# Reshaping a minibinder against a bacterial acetyltransferase

The target was a bacterial acetyltransferase, a ribosomal protein N-acetylase.

Target sequence: MDISLELVSEKNAHEIYNFEIENRAYFEETLPSRGDEYYKTEIFYKIIKEIIEEQKCGQCYMYIIRDKSGKMVGRVNFFSIRNDETRTAELGYRIGKNENGKGYATEAVRMALEKGFKYYKFRRIEAGTSLDNRGSQRVLEKNGFVMTKRIENDMDVNGKWVDSLVFEKIMA

Starting binder sequence: DDDDDELKAYFYRQFRRYFRRYYRRRYGDDGDDEDFEEEAEELFERYFRDFRRYFFNGGDFSRLFRRV

In silico complex, binder last:
Amino acid sequence: MDISLELVSEKNAHEIYNFEIENRAYFEETLPSRGDEYYKTEIFYKIIKEIIEEQKCGQCYMYIIRDKSGKMVGRVNFFSIRNDETRTAELGYRIGKNENGKGYATEAVRMALEKGFKYYKFRRIEAGTSLDNRGSQRVLEKNGFVMTKRIENDMDVNGKWVDSLVFEKIMA
Amino acid sequence: DDDDDELKAYFYRQFRRYFRRYYRRRYGDDGDDEDFEEEAEELFERYFRDFRRYFFNGGDFSRLFRRV
Repeated sequence: MDISLELVSEKNAHEIYNFEIENRAYFEETLPSRGDEYYKTEIFYKIIKEIIEEQKCGQCYMYIIRDKSGKMVGRVNFFSIRNDETRTAELGYRIGKNENGKGYATEAVRMALEKGFKYYKFRRIEAGTSLDNRGSQRVLEKNGFVMTKRIENDMDVNGKWVDSLVFEKIMA
Repeated sequence: DDDDDELKAYFYRQFRRYFRRYYRRRYGDDGDDEDFEEEAEELFERYFRDFRRYFFNGGDFSRLFRRV
């Protein structure tokens, strides 16, 4: 499967904007709404600009997932990076509504882990997902994450409290 | 300027909305509104950058509030 990861920059920001608009309703089914203001270009591009500056300081890394035609199919991010001796980062991802079931998430997470451990030198990568999100759990398990904790009624998704699962992978 | 007041105000409105739900979970309906506002402002200033990342990356917001 041929996908690529491309670091977010000013040159690709418009693709991210279009991706977020196209998938808004889908993502809001299972994730907190970002509100109408997020989708105004002024707010959105200010957010992207801050992400780009944070990348220069090693505080986060956001990647576009592209299929082999170059189309954006999702994104995968490192965030909450601890630059102390623990070298721990959190990993998150999302795949577009019409791009599910193609193995993109599993492959993108594999590629991100390689960058995280080999290039960024993280020692530990964490990821969280809801108990009800079996797809995300499977993606993490296929990539060698181990569940370490279940937290009851931890996430507020559309007004309903759901359990969350914490996964981790340690540098080999 | 990294401290764009419009953008920071947007994030505070989102933070406050989510924090109210967690505040009610922790303290129930008996929570004092004045204490809520004071705590919301203090936590937002302390965790603003982390909240921004969790908000847009789909992270686990409870980690922010477990620190309190």

All structures and binding effects here were computed, and would need experiments to confirm them.

## Along the binder's first helix

In round 1, the predicted affinity conferred by Glu6→Arg trailed that of the starting sequence, which remained the working design. Neither version could be placed reliably on the target, so no contacts explained the cost of this charge reversal.

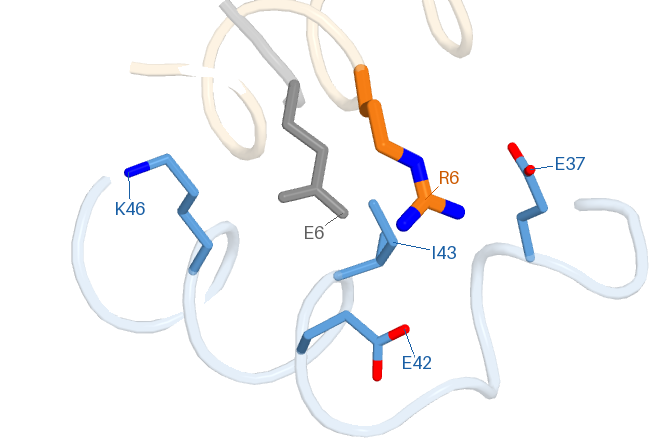
Glu6→Arg, with the binder's old side chain in gray, its new one in orange, and target Glu37, Glu42, Ile43 and Lys46 in blue. Each close-up shows one of several predicted models, with close polar atoms joined by dashes; a bond that most other predictions lack is treated as absent in the text.

According to the prediction in round 2, the Tyr22→Val variant bound about as well as the working design. The valine rested against target Trp161, whereas the tyrosine version had no well-defined placement. That nonpolar contact brought no clear advantage, and the change was dropped.

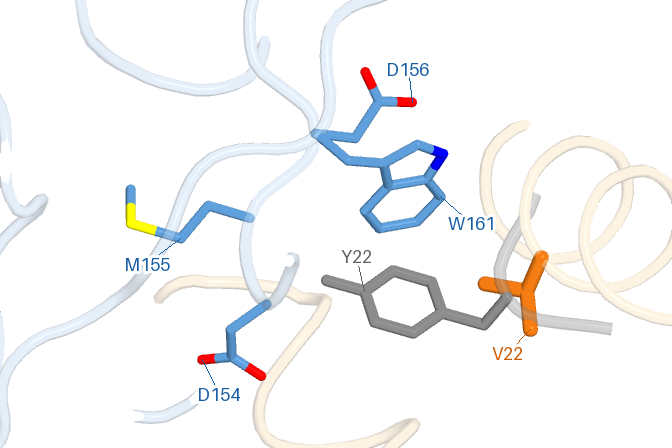
Tyr22→Val, with target Asp154, Met155, Asp156 and Trp161.

Relative to the working design, Gln14→Tyr in round 3 seemed to disfavor complex formation in the model. The binder's position was uncertain with either the amide or the aromatic ring, leaving no structural explanation. Gln14 stayed.

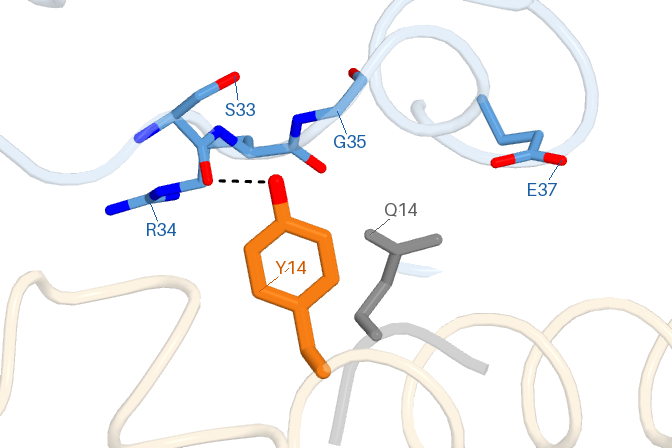
Gln14→Tyr, with target Ser33, Arg34, Gly35 and Glu37.

Due to Tyr10→Phe in round 4, the predicted interaction was greatly reinforced. The previously unsettled binder took up a defined position, with Phe10 against target Glu37, Tyr38, Ile43 and Ile47. Only a hydroxyl had been removed, which suggested that this largely nonpolar patch suited an aromatic ring but penalized burying a polar tip. This variant became the working design.

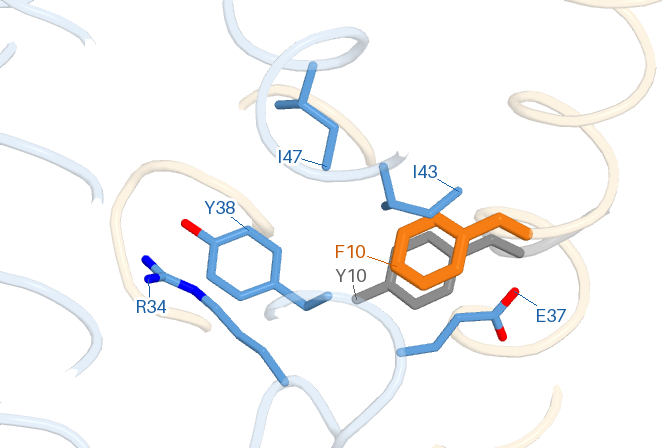
Tyr10→Phe, with target Arg34, Glu37, Tyr38, Ile43 and Ile47.

## Around target Asp154 and Trp161

Upon Asp60→Asn in round 5, the complex was predicted to form about as readily as before. This binder loop residue still lay against target Met155, and as an amide it added hydrogen bonds to target Asp154 and Ser164. Other contacts came and went, with binder Arg21 letting go of target Gly159, so gains and losses may have canceled. Asp60 was retained.

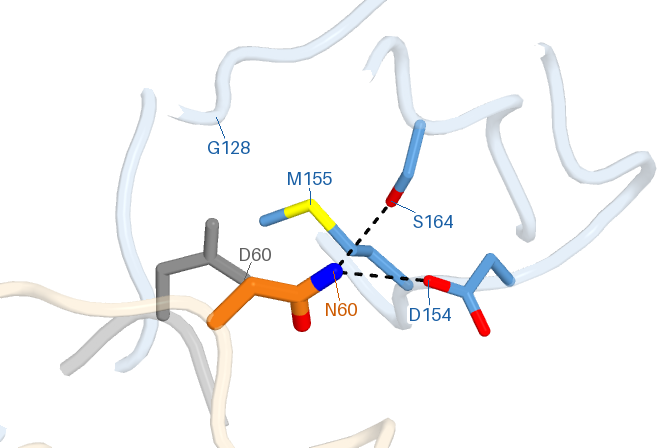
Asp60→Asn, with target Gly128, Asp154, Met155 and Ser164.

With Ser62→Asn in place in round 6, computed binding was weaker than for the working design. In the binder's third helix, Ser62 had hydrogen-bonded to target Asp154 and nestled against it and Met155. The longer asparagine bonded to the backbone of Asp154 and leaned on target Trp161 instead. The compact serine probably fitted this stretch better, and it stayed.

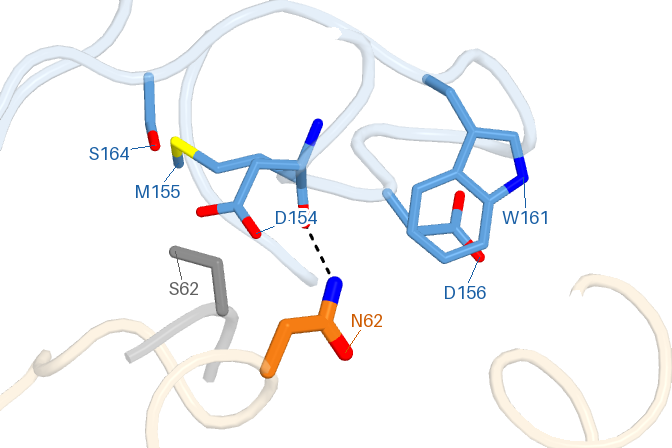
Ser62→Asn, with target Asp154, Met155, Asp156, Trp161 and Ser164.

In round 7, the modelled affinity conferred by Tyr22→Leu fell below that of the working design. From the first helix, the tyrosine had touched target Asp156 and Trp161 and hydrogen-bonded to the Asp156 backbone. Leucine kept only the tryptophan contact, and binder Tyr18 left target Pro32 and Ser33. Tyr22 was retained. Its reach and hydroxyl perhaps mattered only once the binder was seated, which would explain why valine had cost nothing earlier.

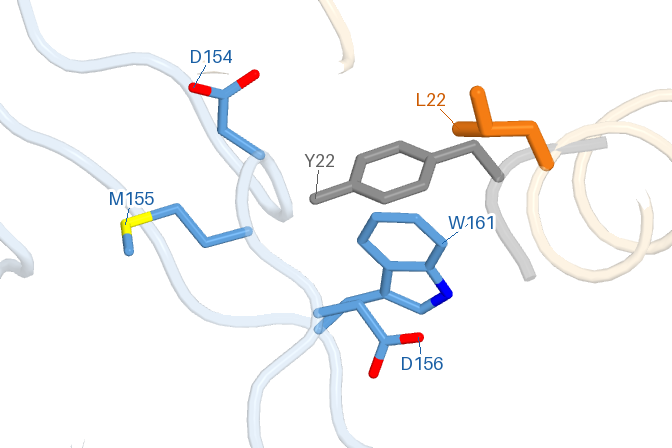
Tyr22→Leu, with target Asp154, Met155, Asp156 and Trp161.

According to the prediction in round 8, the Tyr18→Lys + Arg21→Tyr + Ser62→Asn variant bound far worse than the working design, and it was discarded. Binder Tyr18 had engaged target Pro32 and Ser33, Arg21 had formed a salt bridge with target Asp156, and Ser62 had held target Asp154. Afterward the binder had no dependable placement. Asn62 had already been unfavorable alone, but the further damage could not be divided among the changes.

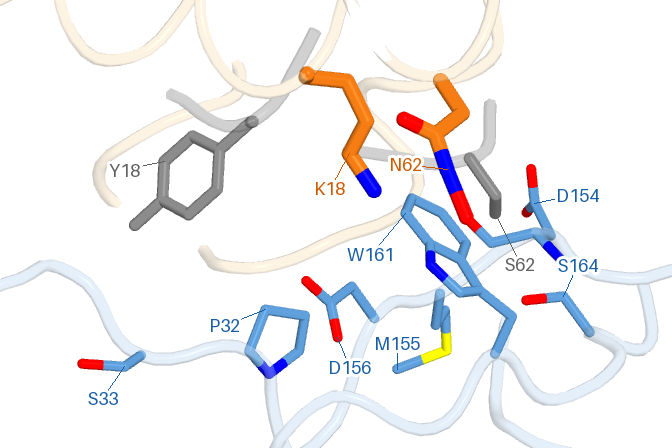
Ser62→Asn and Tyr18→Lys, with target Pro32, Ser33, Asp154, Met155, Asp156 and Trp161.

## The target's glutamates and the binder's second helix

Relative to the working design, Phe11→Val + Arg13→Leu + Arg63→Tyr in round 9 was predicted to disfavor complex formation. In the first helix, Phe11 had touched target Ile47 and Arg13 had paired with target Glu37, but neither replacement found a lasting partner. In the third, Arg63 had formed salt bridges with target Glu90 and Glu126, while tyrosine only grazed target Ser80 and Glu90. The binder also sat differently. Lost charge pairing and lost nonpolar bulk were both plausible causes, and none of the changes was kept.

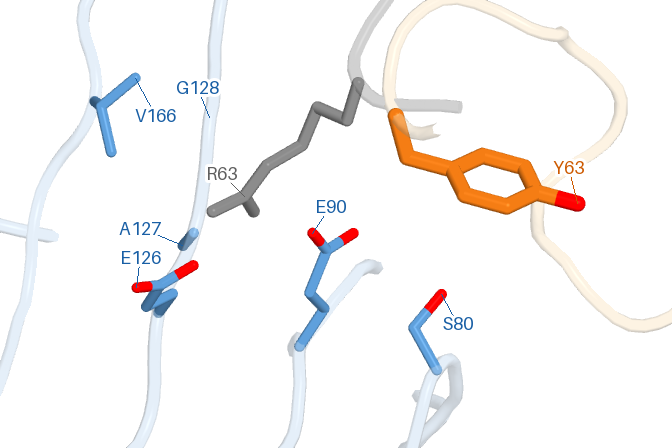
Arg63→Tyr, with target Ser80, Glu90, Glu126 and Val166.

Due to Phe55→Glu in round 10, the modelled interaction was severely undermined. This second-helix residue had laid its ring against target Arg34 and Tyr38, with its backbone hydrogen-bonded to Arg34. With glutamate, the binder no longer settled in a clear position. A carboxylate was apparently a poor substitute for the ring even with an arginine nearby, and Phe55 stayed.

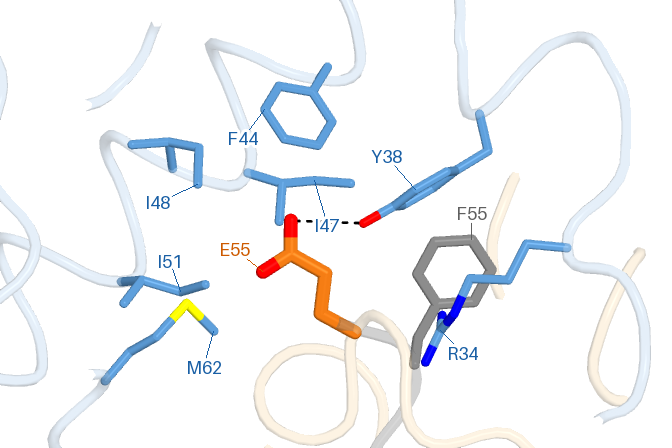
Phe55→Glu, with target Arg34, Tyr38, Phe44, Ile47, Ile48, Ile51 and Met62.

Upon Arg49→Gln in round 11, the complex was expected to form about as readily as with the working design. Neither side chain at this second-helix position made a persistent contact with the target, which probably explained why the charge was dispensable. The change was not carried forward.

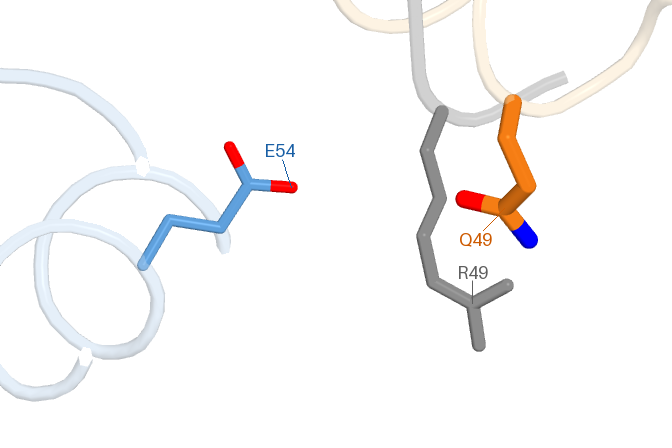
Arg49→Gln, with target Glu54.

With Phe55→Met in place in round 12, predicted binding was much weaker than for the working design. The packing against target Arg34 and Tyr38 again gave way to an uncertain placement, and phenylalanine was retained. Since a flexible nonpolar chain fared badly, as the charged one had, the site seemed to need the flat shape of a ring as well as hydrophobicity.

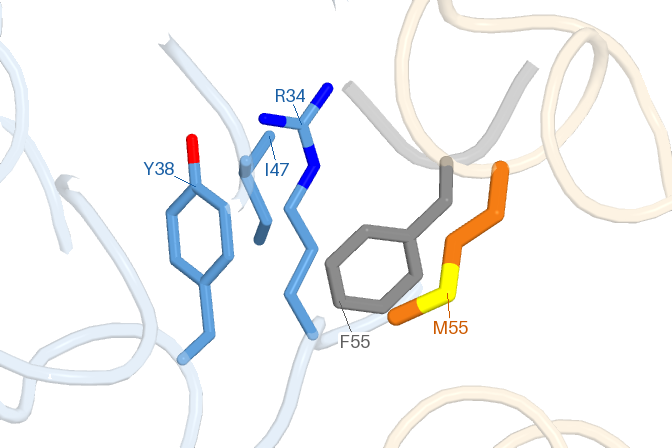
Phe55→Met, with target Arg34, Tyr38 and Ile47.

In round 13, the computed affinity conferred by Phe56→Val roughly equaled that of the working design. The ring had reached target Ile47, Ile48, Ile51, Met62 and Arg75, while its backbone bonded to target Arg34 and Arg75. Valine kept just the packing on Ile47 and Ile51 and the bond to Arg34. That smaller footprint apparently sufficed, although Phe56 remained in the working design.

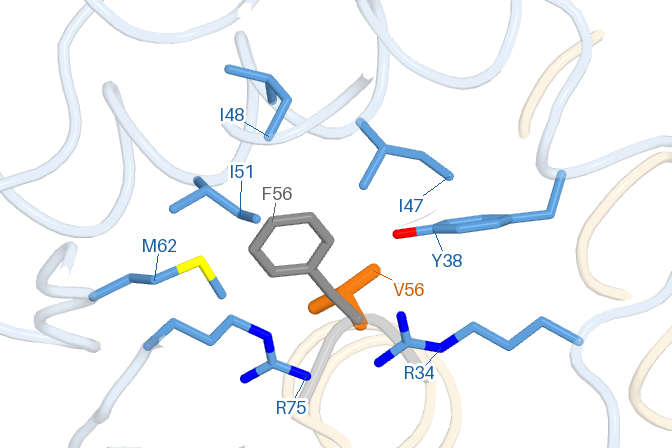
Phe56→Val, with target Arg34, Ile47, Ile48, Ile51, Met62 and Arg75.

## The target loops at Pro32 and Ser80

According to the prediction in round 14, the Tyr18→Phe variant bound better than the working design, and replaced it. The first-helix ring stayed on target Pro32 but gave up its hydrogen bond to the target Ser33 backbone, and binder Arg21 gained a contact with target Trp161. A hydroxyl must shed water to bond at an interface, and this one may not have repaid that cost.

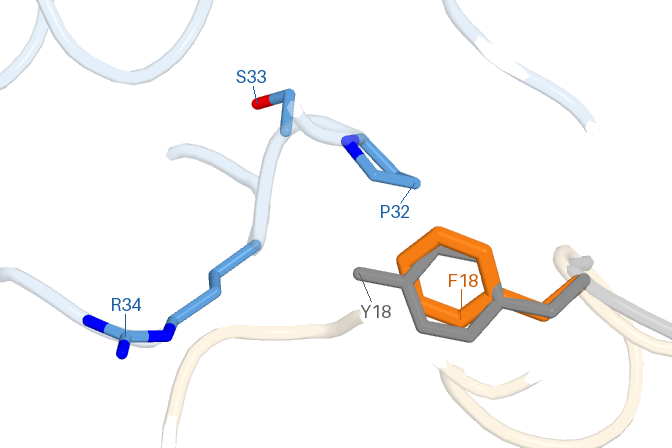
Tyr18→Phe, with target Pro32, Ser33 and Arg34.

Relative to the working design, Tyr54→Arg in round 15 seemed to favor complex formation in the model, and it was adopted. The second-helix tyrosine had lain against target Phe79, Ser80 and Glu90, hydrogen-bonding to the glutamate. Arginine kept the Phe79 contact, hydrogen-bonded to Ser80 and made a salt bridge with Glu90. Its long stem and positive tip likely suited this mixed aromatic and acidic surface. Binder Asp50 also gained a hydrogen bond to target Ser80, and binder Arg53 reached target Glu54.

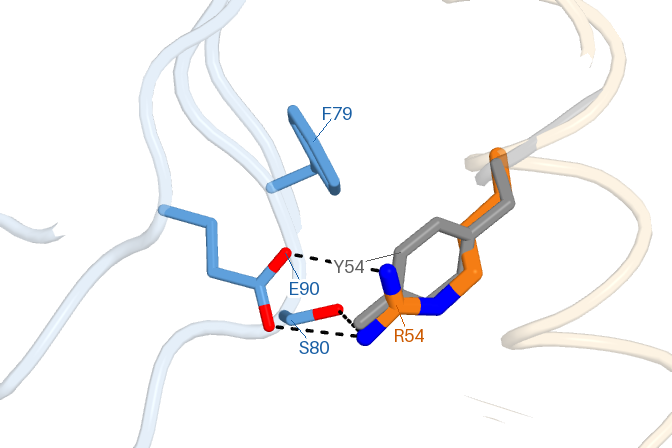
Tyr54→Arg, with target Phe79, Ser80 and Glu90.

Due to Asp50→Ser in round 16, the predicted interaction was badly undermined. The second-helix aspartate had hydrogen-bonded to target Ser80, whereas the shorter serine held on to nothing consistently. Among other rearrangements, binder Phe56 left target Arg75, binder Asn57 lost its bond to target Asn77, and binder Asp60 came close to the like-charged target Asp154. Asp50 may have helped keep the helix in register, and it stayed.

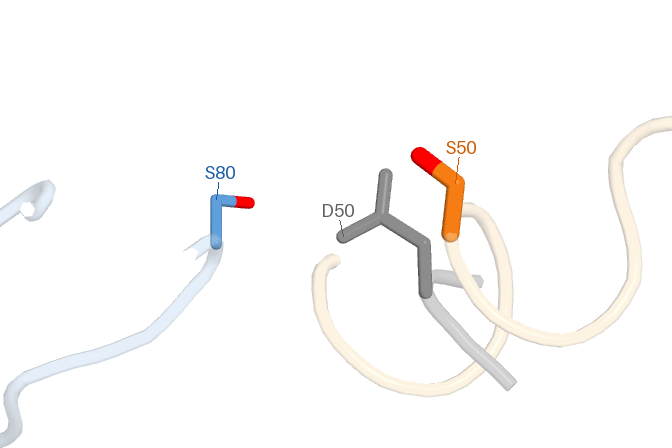
Asp50→Ser, with target Ser80.

## Around target Met62, Arg75 and Asn77

Upon Arg25→Gln + Asn57→Ala + Asp60→Asn in round 17, the complex was predicted to form more readily, and all three changes entered the working design. In the first helix, Gln25 kept the arginine's contact with target Trp161 but lost its hold on target Asn153. In the second, Asn57 had hydrogen-bonded to target Asn77 and touched target Phe79. Alanine tucked against both and against target Met62, bonding to Asn77 through its own backbone.

Binder Asn60 traded packing on target Met155 for a hydrogen bond to target Asp154, removing a negative charge near that acid. It had made little difference alone in an earlier design. A snug fit of alanine against the target's strands was a plausible contributor, but no single change could be credited.

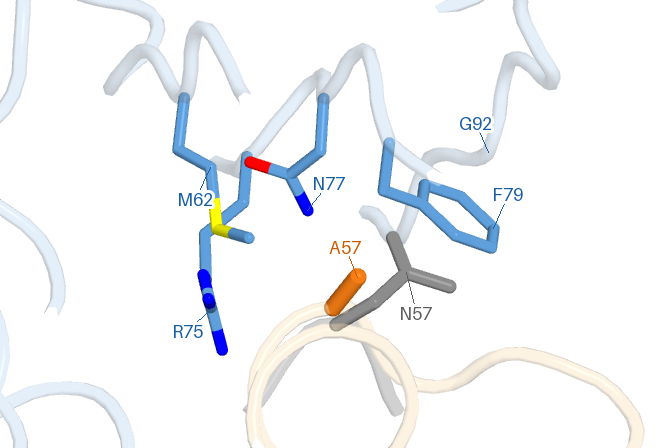
Asn57→Ala, with target Met62, Arg75, Asn77 and Phe79.

With Asp4→Trp + Phe55→Tyr + Phe56→Pro in place in round 18, modelled binding was far weaker than for the working design, and the set was rejected. In the binder's opening loop, Trp4 exchanged a salt bridge with target Lys46 for packing on target Glu50. Tyr55 still lay against target Arg34 and Tyr38, now bonding to the Arg34 backbone. Pro56 preserved the backbone hydrogen bonds, but its packing shrank to target Ile47 and Ile51.

The binder shifted, and its Arg17 and Phe18 left target Ser33 and Pro32. Valine had been tolerated with similarly reduced packing, so the cause more likely lay in proline straining the helix, the added hydroxyl or the lost salt bridge.

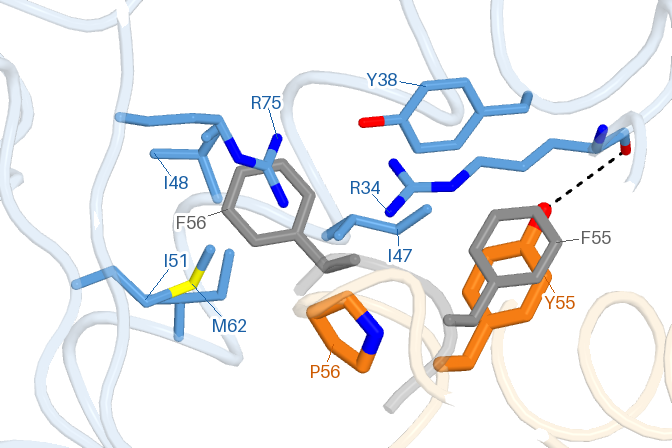
Phe56→Pro and Phe55→Tyr, with target Arg34, Tyr38, Ile47, Ile51 and Arg75.

## The interface as a whole

The best design was the one from round 17, carrying Tyr10→Phe + Tyr18→Phe + Arg25→Gln + Tyr54→Arg + Asn57→Ala + Asp60→Asn. It was predicted to bind far better than the starting sequence, through a confidently modelled interface.

Final binder sequence: DDDDDELKAFFYRQFRRFFRRYYRQRYGDDGDDEDFEEEAEELFERYFRDFRRRFFAGGNFSRLFRRV

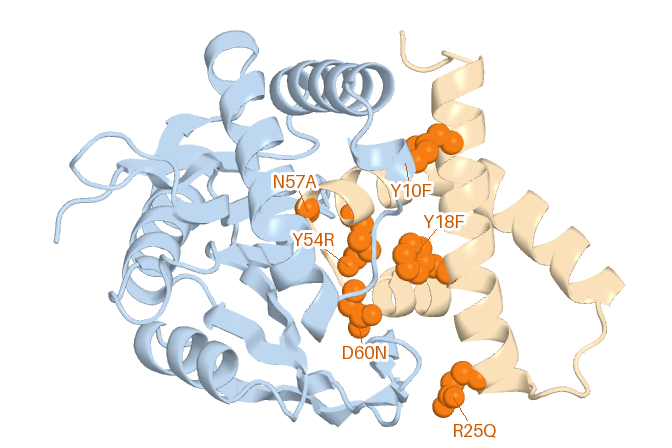
The final complex, with the target in pale blue, the binder in pale orange and the side chains that differ from the start as orange spheres.

The predictions favored plain aromatic rings at three binder positions: Phe10 on target Tyr38 and Ile43, Phe18 on target Pro32, and Phe55 on target Arg34 and Tyr38. Binder position 56 covered the target's isoleucine-rich helix and accepted either phenylalanine or valine. Tyrosine was preferred to leucine at binder position 22, beside target Trp161, and the best design set a small Ala57 against the target's strands.

Around this core, the models favored positive side chains facing the target's acids. The clearest case was binder Arg54 with target Glu90. Binder Arg13, Arg21 and Arg63 paired with target Glu37, Asp156, and Glu90 and Glu126, respectively, but were only tested in combinations. Short polar residues were also preferred at binder Ser62, beside target Asp154, and at binder Asp50, although the latter was not a steady contact in the final model.

The predictions argued against restoring the hydroxyl at binder position 10 or 18, replacing Phe55 with a flexible or charged chain, shortening Asp50, or enlarging Ser62. Removing the salt-bridging arginines and putting proline in the second helix also looked unfavorable, on the less direct evidence of combined changes.